The starting design was a 63-residue minibinder against a putative phage repressor from Beijerinckiaceae.

Target sequence: MDQPFHRLQIARQQAGFESATEAARAFGWNENTYRSHENGERGLRIAIAERYAKAFDVSAAWLLTGENEEDRQAPEKEPKYTVRLVGRIGAGAVIDSEFEQEPPGGFDEVQIPYPAPSGAVAFEIVGDSMWPRYDPGDIVICWKVAQTRTEADGWEAAVRLTDGRRYLKTIRRVSKDRFDLISHNASPIHNVQIEWACKVFGNIRAGEWMLLERKPSKPFRRLER

Starting binder: MSYKGYVAILEIDKKNKKVKVKIIKYDKNGKILKVREYTLPLFFKNPEEYKKLFKGYKVKIIE

Folding the sequences together gives this model.
């Protein structure tokens, strides 16, 4: 059973204060009194709990009693989600074409800290040419192939041009079947035709995803080639 | 214990067409161990689709 002082600490941290002293100073509270409440030396009374709850944007009832229906089922283990890593992007161009031809043994999978929709794919950012939008080692998750030219307009997307070139750019429609491709650090690519565009769902910073180890239990031979 | 795991807080920003996501891990004593933040585009009109997408977390949606 957790205690009110544990929940007070949670509320402070969720509100963005790194220490009890920092929170007390920000709200003009007596630092010793607040620290005594947060370390459990002084019990929380209703009036004080209401004051802290308002400051930290939580329920006073939760501070005092601990439970509400919304929090009872919080999972102990973080869910694990994966997405296929299908290529790399450098200088705004896709530099790995593996995702159009599945390699032997399939694409690599990466563990990600949030779910991606079914059918999403990931590209790894290499180099610093896409700064400040993306850092080296980030991944970009793409999902939902645009169904119409209008749908793609205005989106950042992984795009393939009709001439086979592939990019990660923002799409701007300039005529019925022609587009400009816009990026943060480069001149636009003008008046191109797009074969397909897969819109950006999100990005994940380097260090927050990991390549999943694929260990065959046995050596295998490719019988289908 | 009231808290012992992960919570996902999703703030829907319809004006800017973004969903701000805050992931919080806490221990069995309710102490916050990690806070992560990221932003998603507002792909889904119905906020419940984001709740379904984040199945596996305790999800709180703020509009």
């Amino acid at each position: 059973m957790d205690q009110p002082f544990h929940r007070l600490q949670i509320a402070r941290q969720q509100a963005g204060f790194e220490s009890a002293t920092e929170a007390a100073r920000a709200f003009g509270w007596n630092e010793n009194t607040y620290r005594s409440h947060e370390n459990g030396e002084r019990g929380l009374r209703i009036a004080i709990a209401e004051r802290y709850a308002k400051a930290f944007d939580v329920s006073a009832a939760w501070l005092l009693t601990g439970e509400n229906e919304e929090d009872r089922q919080a999972p102990e283990k973080e869910p694990k989600y994966t997405v296929r890593l299908v290529g790399r992007i450098g200088a705004g161009a896709v530099i790995d074409s593996e995702f159009e031809q599945e390699p032997p043994g399939g694409f690599d999978e990466v563990q990600i800290p949030y779910p991606a929709p079914s059918g999403a794919v990931a590209f790894e950012i290499v180099g610093d040419s896409m700064w400040p939008r993306y850092d080296p080692g980030d991944i970009v998750i793409c999902w939902k192939v645009a169904q119409t030219r209008t749908e793609a307009d205005g989106w950042e997307a992984a795009v393939r041009l009709t001439d086979g070139r592939r990019y990660l750019k923002t799409i701007r429609r300039v005529s019925k079947d022609r587009f400009d491709l816009i990026s943060h650090n480069a001149s636009p690519i003008h008046n191109v035709q797009i074969e397909w565009a897969c819109k950006v769902f999100g990005n994940i910073r380097a260090g927050e995803w990991m390549l999943l180890e694929r260990k065959p239990s046995k050596p295998f031979r490719r019988l289908e080639r | 214990m009231s808290y012992k795991g992960y919570v996902a807080i999703l703030e829907i920003d319809k004006k800017n067409k973004k969903v701000k996501v805050k992931i919080i891990k806490y221990d069995k004593n309710g102490k916050i161990l990690k806070v992560r933040e990221y932003t998603l585009p507002l792909f889904f009109k119905n906020p419940e689709e984001y709740k379904k997408l984040f199945k596996g977390y305790k999800v709180k949606i703020i509009e």

All structures were modelled, so every effect on binding is a prediction, not a measurement.

Binder Tyr6 formed a backbone hydrogen bond with target Pro75, and binder Arg36 and Tyr57 engaged Glu78 in the same target loop. The binder's third strand and following loop covered target Tyr114, Trp143, Trp155 and Phe201, while its helix lay against target Pro115 to Pro117.

## Round 1: F43Q + G56P

Binder loop residue Phe43 rested on target Trp143, Trp155, Lys199 and Phe201; Gly56 only grazed the target. The sequence containing F43Q + G56P was predicted to bind more tightly and became the working design.

In a shifted pose, Gln43 hydrogen-bonded to target Trp143, Lys199 and the backbone of Val200 and Phe201, suggesting that this aromatic patch also welcomes polar partners. Pro56 met target Pro79 and made a backbone hydrogen bond to Arg72. Either substitution could explain the gain.

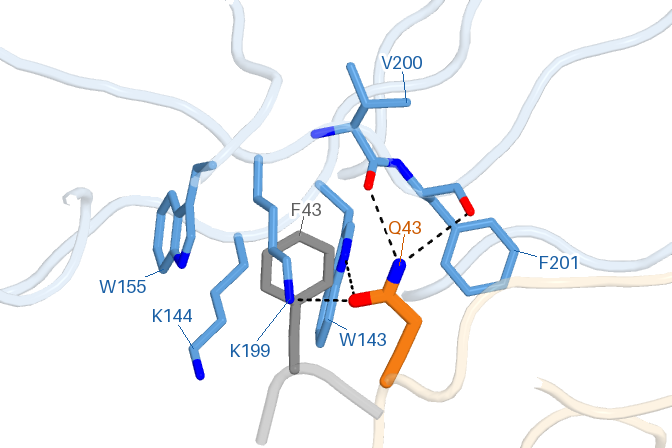
F43Q (old side chain gray, new orange) with target Trp143, Lys199 and Phe201 (blue). Only one of the repeated predictions is pictured each time, with dashes for its possible hydrogen bonds; the text counts only contacts that most of the models share.

## Round 2: K51R + E63Q

Neither helical Lys51 nor terminal Glu63 of the binder touched the target consistently. With K51R + E63Q, predicted binding stayed about level. The replacements also lacked steady contacts, which probably explains the result, and were not kept.

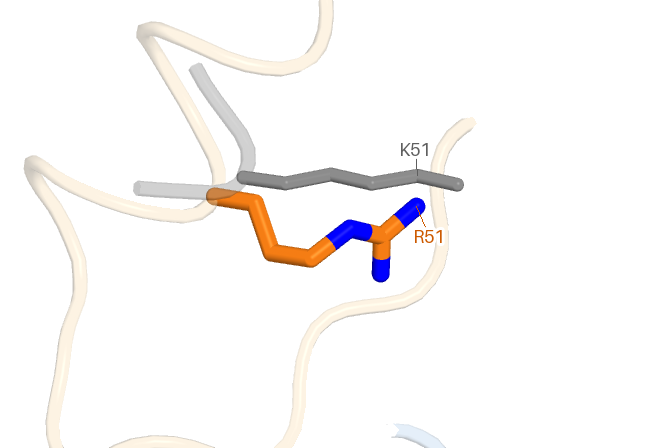
K51R, with no target residue near enough to draw.

## Round 3: T39I + K58R

Binder Thr39 had no steady partner, while Lys58, on the fourth strand, touched target Arg72 and Ala74. For T39I + K58R, the prediction was that binding roughly held. Arg58 formed a salt bridge with target Glu70, perhaps merely offsetting its lost hydrogen bond to Arg72. The working design was unchanged.

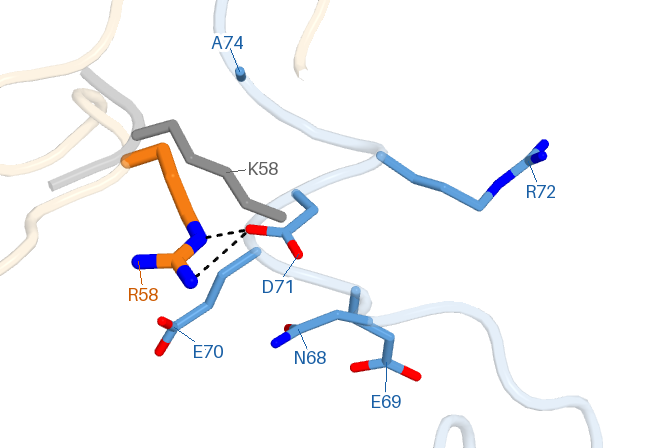
K58R with target Glu70, Arg72 and Ala74.

## Round 4: F44W + F54D

Binder Phe44 leaned on target Trp143; helical Phe54 touched target Pro115 and bonded to Tyr81 through its backbone. The sequence containing F44W + F54D was predicted to bind far more loosely and was dropped.

No reliable pose emerged. A carboxylate beside a nonpolar proline could be costly, as could tryptophan's bulk, but there were no contacts to check.

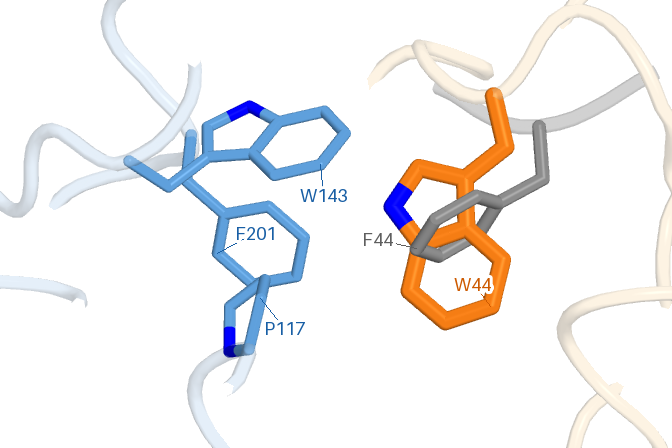
F44W laid onto the earlier pose, with target Pro117, Trp143 and Phe201.

## Round 5: Y38V + Q43T + F44V

Binder Tyr38 covered target Pro113 and Tyr114, Gln43 held its hydrogen-bond network, and Phe44 touched target Trp143. Relative to the working design, modelled binding deteriorated with Y38V + Q43T + F44V, which was set aside.

The pose shifted. Val38 retained only target Tyr114, Thr43 made only a backbone hydrogen bond to Lys199, and Val44 still met Trp143. The shorter side chains probably lacked reach.

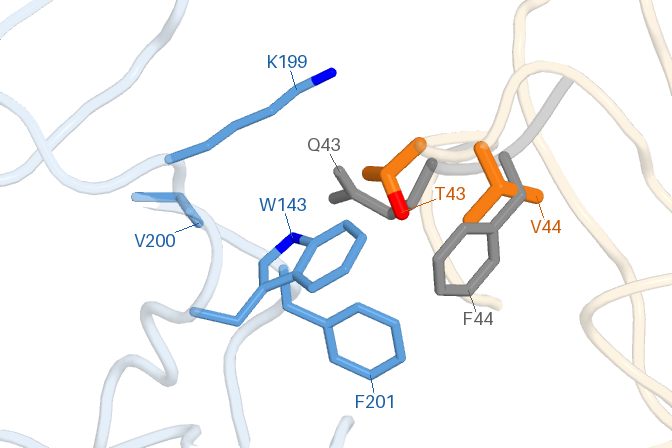
Q43T and F44V with target Trp143, Lys199 and Phe201, the old binder laid onto the new pose.

## Round 6: P41I + F44L + K55L

Binder Pro41, on the third strand, just brushed target Phe201; Phe44 touched Trp143, and the Lys55 backbone bonded to target Tyr81. The computed consequence of P41I + F44L + K55L was improved binding, and all three were carried forward.

In a shifted pose, Ile41 nestled against target Trp155, Val200 and Phe201 and paired with the Phe201 backbone. Proline lacks an amide hydrogen, so replacing it plausibly enabled that bond, though its effect was not isolated. Leu44 and Leu55 preserved the earlier contacts, while binder Gln43 lost some hydrogen bonds.

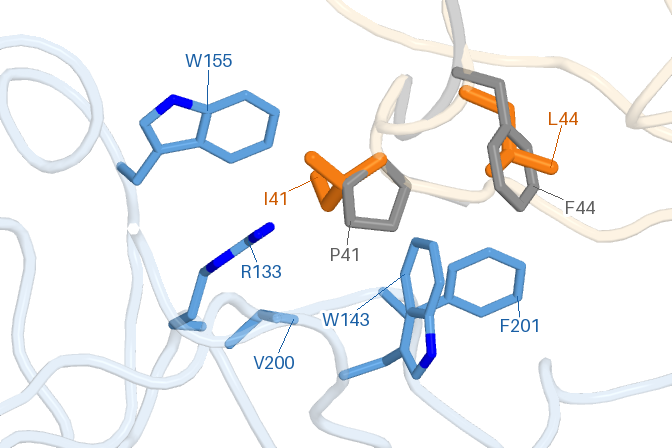
P41I and F44L with target Trp143, Trp155 and Phe201, the old binder laid onto the new pose.

## Round 7: Y6K + Q43Y

Binder Tyr6, on the first strand, lay along target Pro75 to Pro79, and Gln43 bonded to the backbone of target Trp143 and Val200. The sequence containing Y6K + Q43Y was predicted to bind much more loosely and was discarded.

The binder shifted, leaving Lys6 without a steady partner. Tyr43 touched target Pro117, Trp143 and Phe201 but made no hydrogen bonds. Both anchors seem to have suffered.

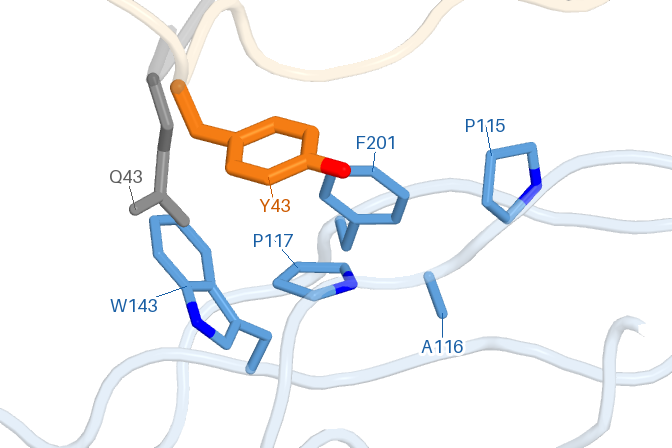
Q43Y with target Pro117, Trp143 and Phe201, the old binder laid onto the new pose.

## Round 8: Y6E + L53W

Binder Tyr6 lined the same target loop, and helical Leu53 sat against target Pro115 and Pro117. With Y6E + L53W, predicted binding deteriorated sharply, and the pair was not kept.

The variant could not be placed with confidence. Glu6 might be repelled by target Glu76 and Glu78, and Trp53 might crowd the prolines.

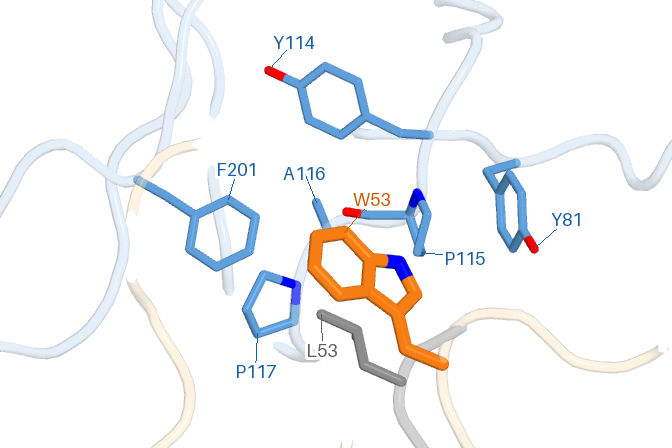
L53W laid onto the earlier pose, with target Pro115, Pro117 and Phe201.

## Round 9: K4M + L55H

In the binder's loops, Lys4 formed a salt bridge with target Glu76, and the Leu55 backbone bonded to target Tyr81. For K4M + L55H, computed binding was far worse, so the working design stood.

Met4, being uncharged, only skimmed Glu76, and His55 had no lasting contact. The pose shifted and backbone bonds to target Pro75 and Tyr81 disappeared, suggesting that the hold on this whole stretch had slipped.

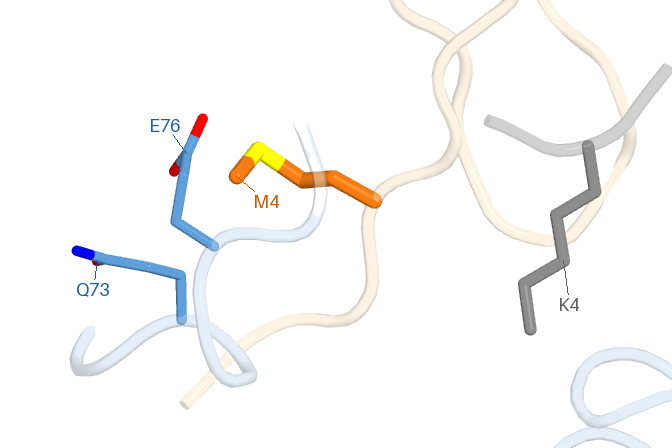
K4M with target Gln73 and Glu76, the old binder laid onto the new pose.

## Round 10: K25R + R36E + P56S

Binder Lys25 grazed target Glu76, Arg36 paired with Glu78, and Pro56 rested on Pro79. The sequence containing K25R + R36E + P56S was expected to bind far more loosely and was dropped.

The binder adopted a different pose, with Arg25 bridging to target Glu78 and both Glu36 and Ser56 disengaged. Reversing the charge facing Glu78 may have disfavored the earlier arrangement.

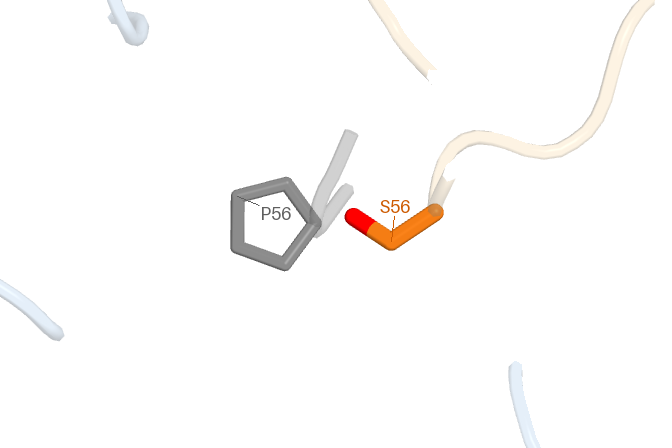
P56S, the old binder laid onto the new pose, with no target residue near enough to draw.

## Round 11: I41S + L44F

Binder Ile41 contacted target Trp155, Val200 and Phe201, and Leu44 touched target Trp143. Predicted binding improved with I41S + L44F, which gave the new working design.

Ser41 kept the backbone pairing and added hydrogen bonds to the backbone of target Val200 and Phe201. The restored Phe44 reached target Pro117 as well as Trp143. A small hydroxyl probably suits this strand edge, though the broader ring may share the credit.

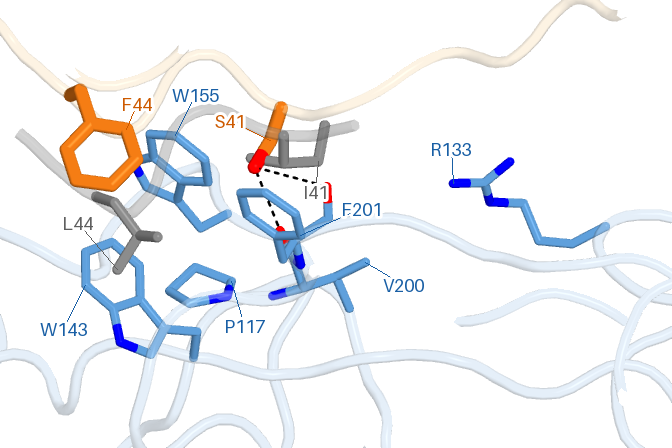
I41S and L44F with target Pro117, Trp143, Val200 and Phe201.

## Round 12: K4I + L40A + K58R

Binder Lys4 paired with target Glu76, Leu40 lay against target Tyr114 and Phe201, and Lys58 touched target Glu70, Arg72 and Ala74. The modelled consequence of K4I + L40A + K58R was far weaker binding, and none was kept.

There was no dependable pose. Since K58R had been tolerated in round 3, losing the charge at position 4 or the nonpolar bulk at 40 is the likelier cause.

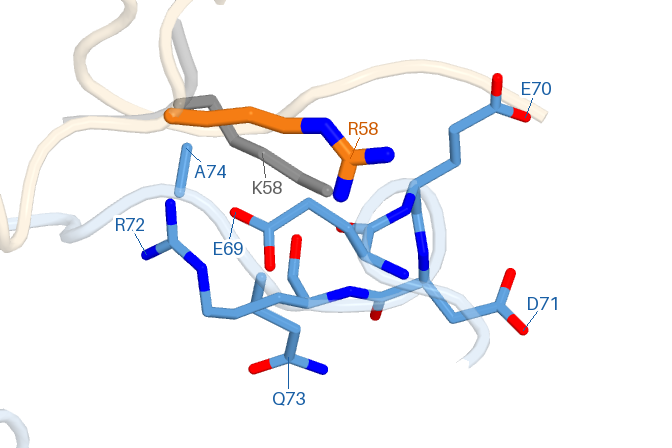
K58R laid onto the earlier pose, with target Glu70, Arg72 and Ala74.

## Round 13: S41T + Y57F

Binder Ser41 bonded to target Val200 and Phe201, while loop residue Tyr57 contacted target Arg72, Pro79 and Tyr81. The sequence containing S41T + Y57F was predicted to bind much more loosely and was set aside.

In a different pose, Thr41 made only glancing contacts and Phe57 moved to target Pro115 and Phe201. The contacts do not explain why such small changes moved the binder; branching alone seems insufficient, since isoleucine had fitted at 41.

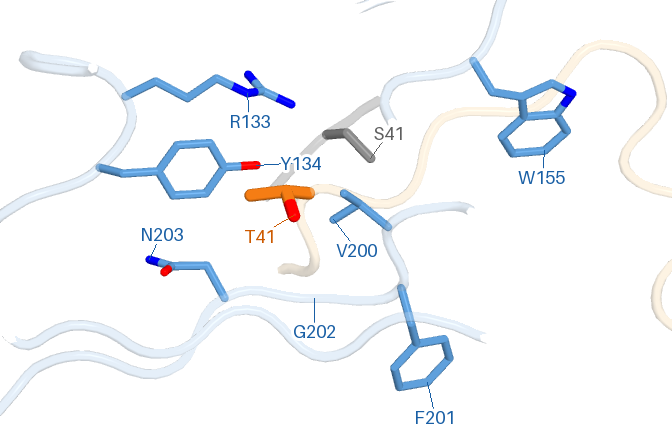
S41T with target Arg133, Tyr134, Val200 and Phe201.

## Round 14: Y6P + P56G

Binder Tyr6 paired with the backbone of target Pro75, and Pro56 engaged target Arg72 and Pro79. Against the working design, computed binding fell steeply with Y6P + P56G, which was discarded.

The pose shifted, Pro6 lost steady contact, and Gly56 merely brushed target Phe27. Proline offers neither an aromatic ring nor an amide hydrogen, and glycine may have loosened the binder's loop.

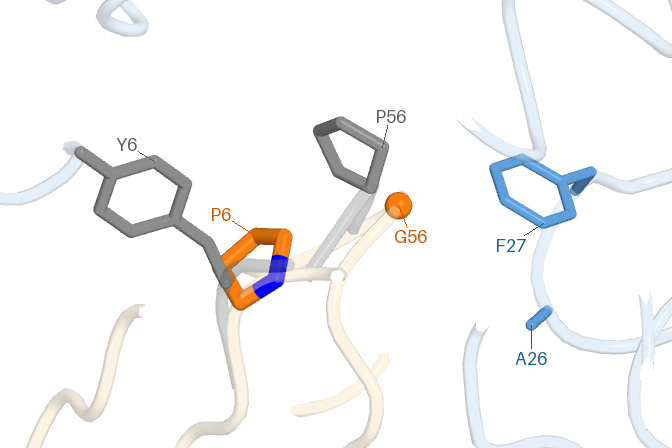
Y6P and P56G with target Ala26 and Phe27, the old binder laid onto the new pose.

## Round 15: K4H + Y38Q + L53R

Binder Lys4 bridged to target Glu76, Tyr38 covered target Pro113 and Tyr114, and Leu53 met target Pro115 and Pro117. For K4H + Y38Q + L53R, the prediction was far poorer binding, and the working design remained.

No trustworthy pose was found. Polar side chains may suit this proline-rich surface badly, and a mostly neutral histidine would probably weaken the salt bridge.

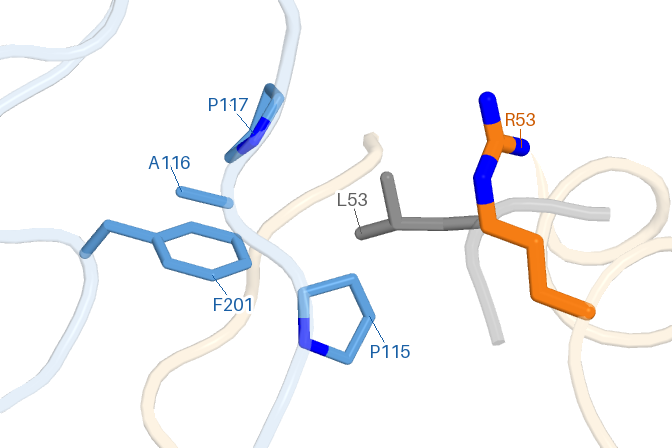
L53R laid onto the earlier pose, with target Pro115, Pro117 and Phe201.

## Round 16: Y38W + T39S + K51R

Binder Tyr38 rested on target Pro113 and Tyr114, Thr39 grazed target Gly202, and Lys51 had no steady partner. The sequence containing Y38W + T39S + K51R was predicted to bind far more loosely and was dropped.

Trp38 kept both neighbors and hydrogen-bonded to target Glu208, but in a different pose; Ser39 and Arg51 made no lasting contact. K51R had been tolerated in round 2, so the larger ring or serine's weaker strand preference is more suspect.

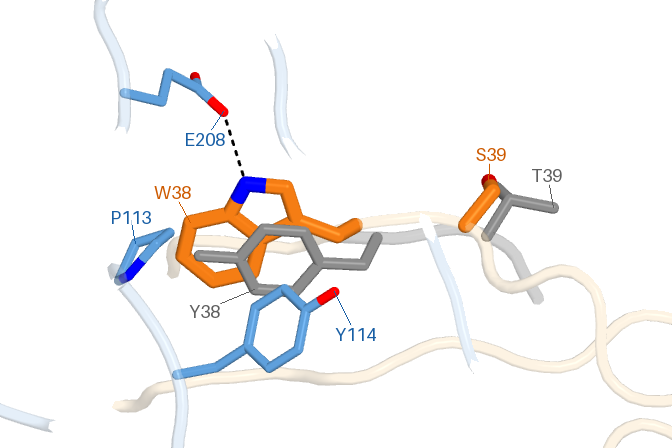
Y38W and T39S with target Pro113, Tyr114 and Glu208, the old binder laid onto the new pose.

## The resulting design

The best design came from round 11 and carried P41S + F43Q + K55L + G56P relative to the start. It was predicted to bind far better than the starting binder, with a confidently modelled interface.

Final binder: MSYKGYVAILEIDKKNKKVKVKIIKYDKNGKILKVREYTLSLQFKNPEEYKKLFLPYKVKIIE

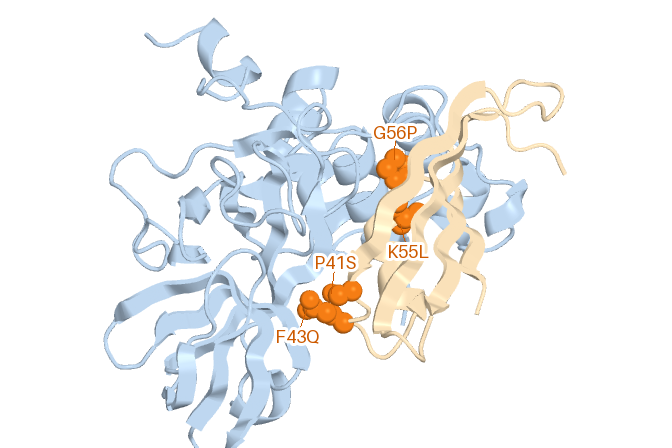
The final complex, with the target pale blue, the binder pale orange and side chains that differ from the start as orange spheres.

## What this target wants

Substitutions always came in groups, so preferences at single positions are inferences. Beside target Val200 and Phe201, the predictions favor side chains that hydrogen-bond to the backbone, as binder Ser41 and Gln43 did. Across target Pro113 to Pro117, Trp143 and Phe201, they favor aromatic or aliphatic cover from binder Tyr38, Leu40, Phe44, Leu53 and Phe54.

Along target Glu70 to Tyr81, they favor an aromatic ring at binder position 6, positive charges at 4 and 36 facing target Glu76 and Glu78, and proline at 56 within the binder's hydrogen-bonded run from 54 to 58.

The predictions argue against replacing binder Tyr6, removing or reversing those charges, putting charged residues at 53 or 54, or introducing tryptophan at 38, 44 or 53. Even the conservative pair S41T + Y57F was strongly disfavored.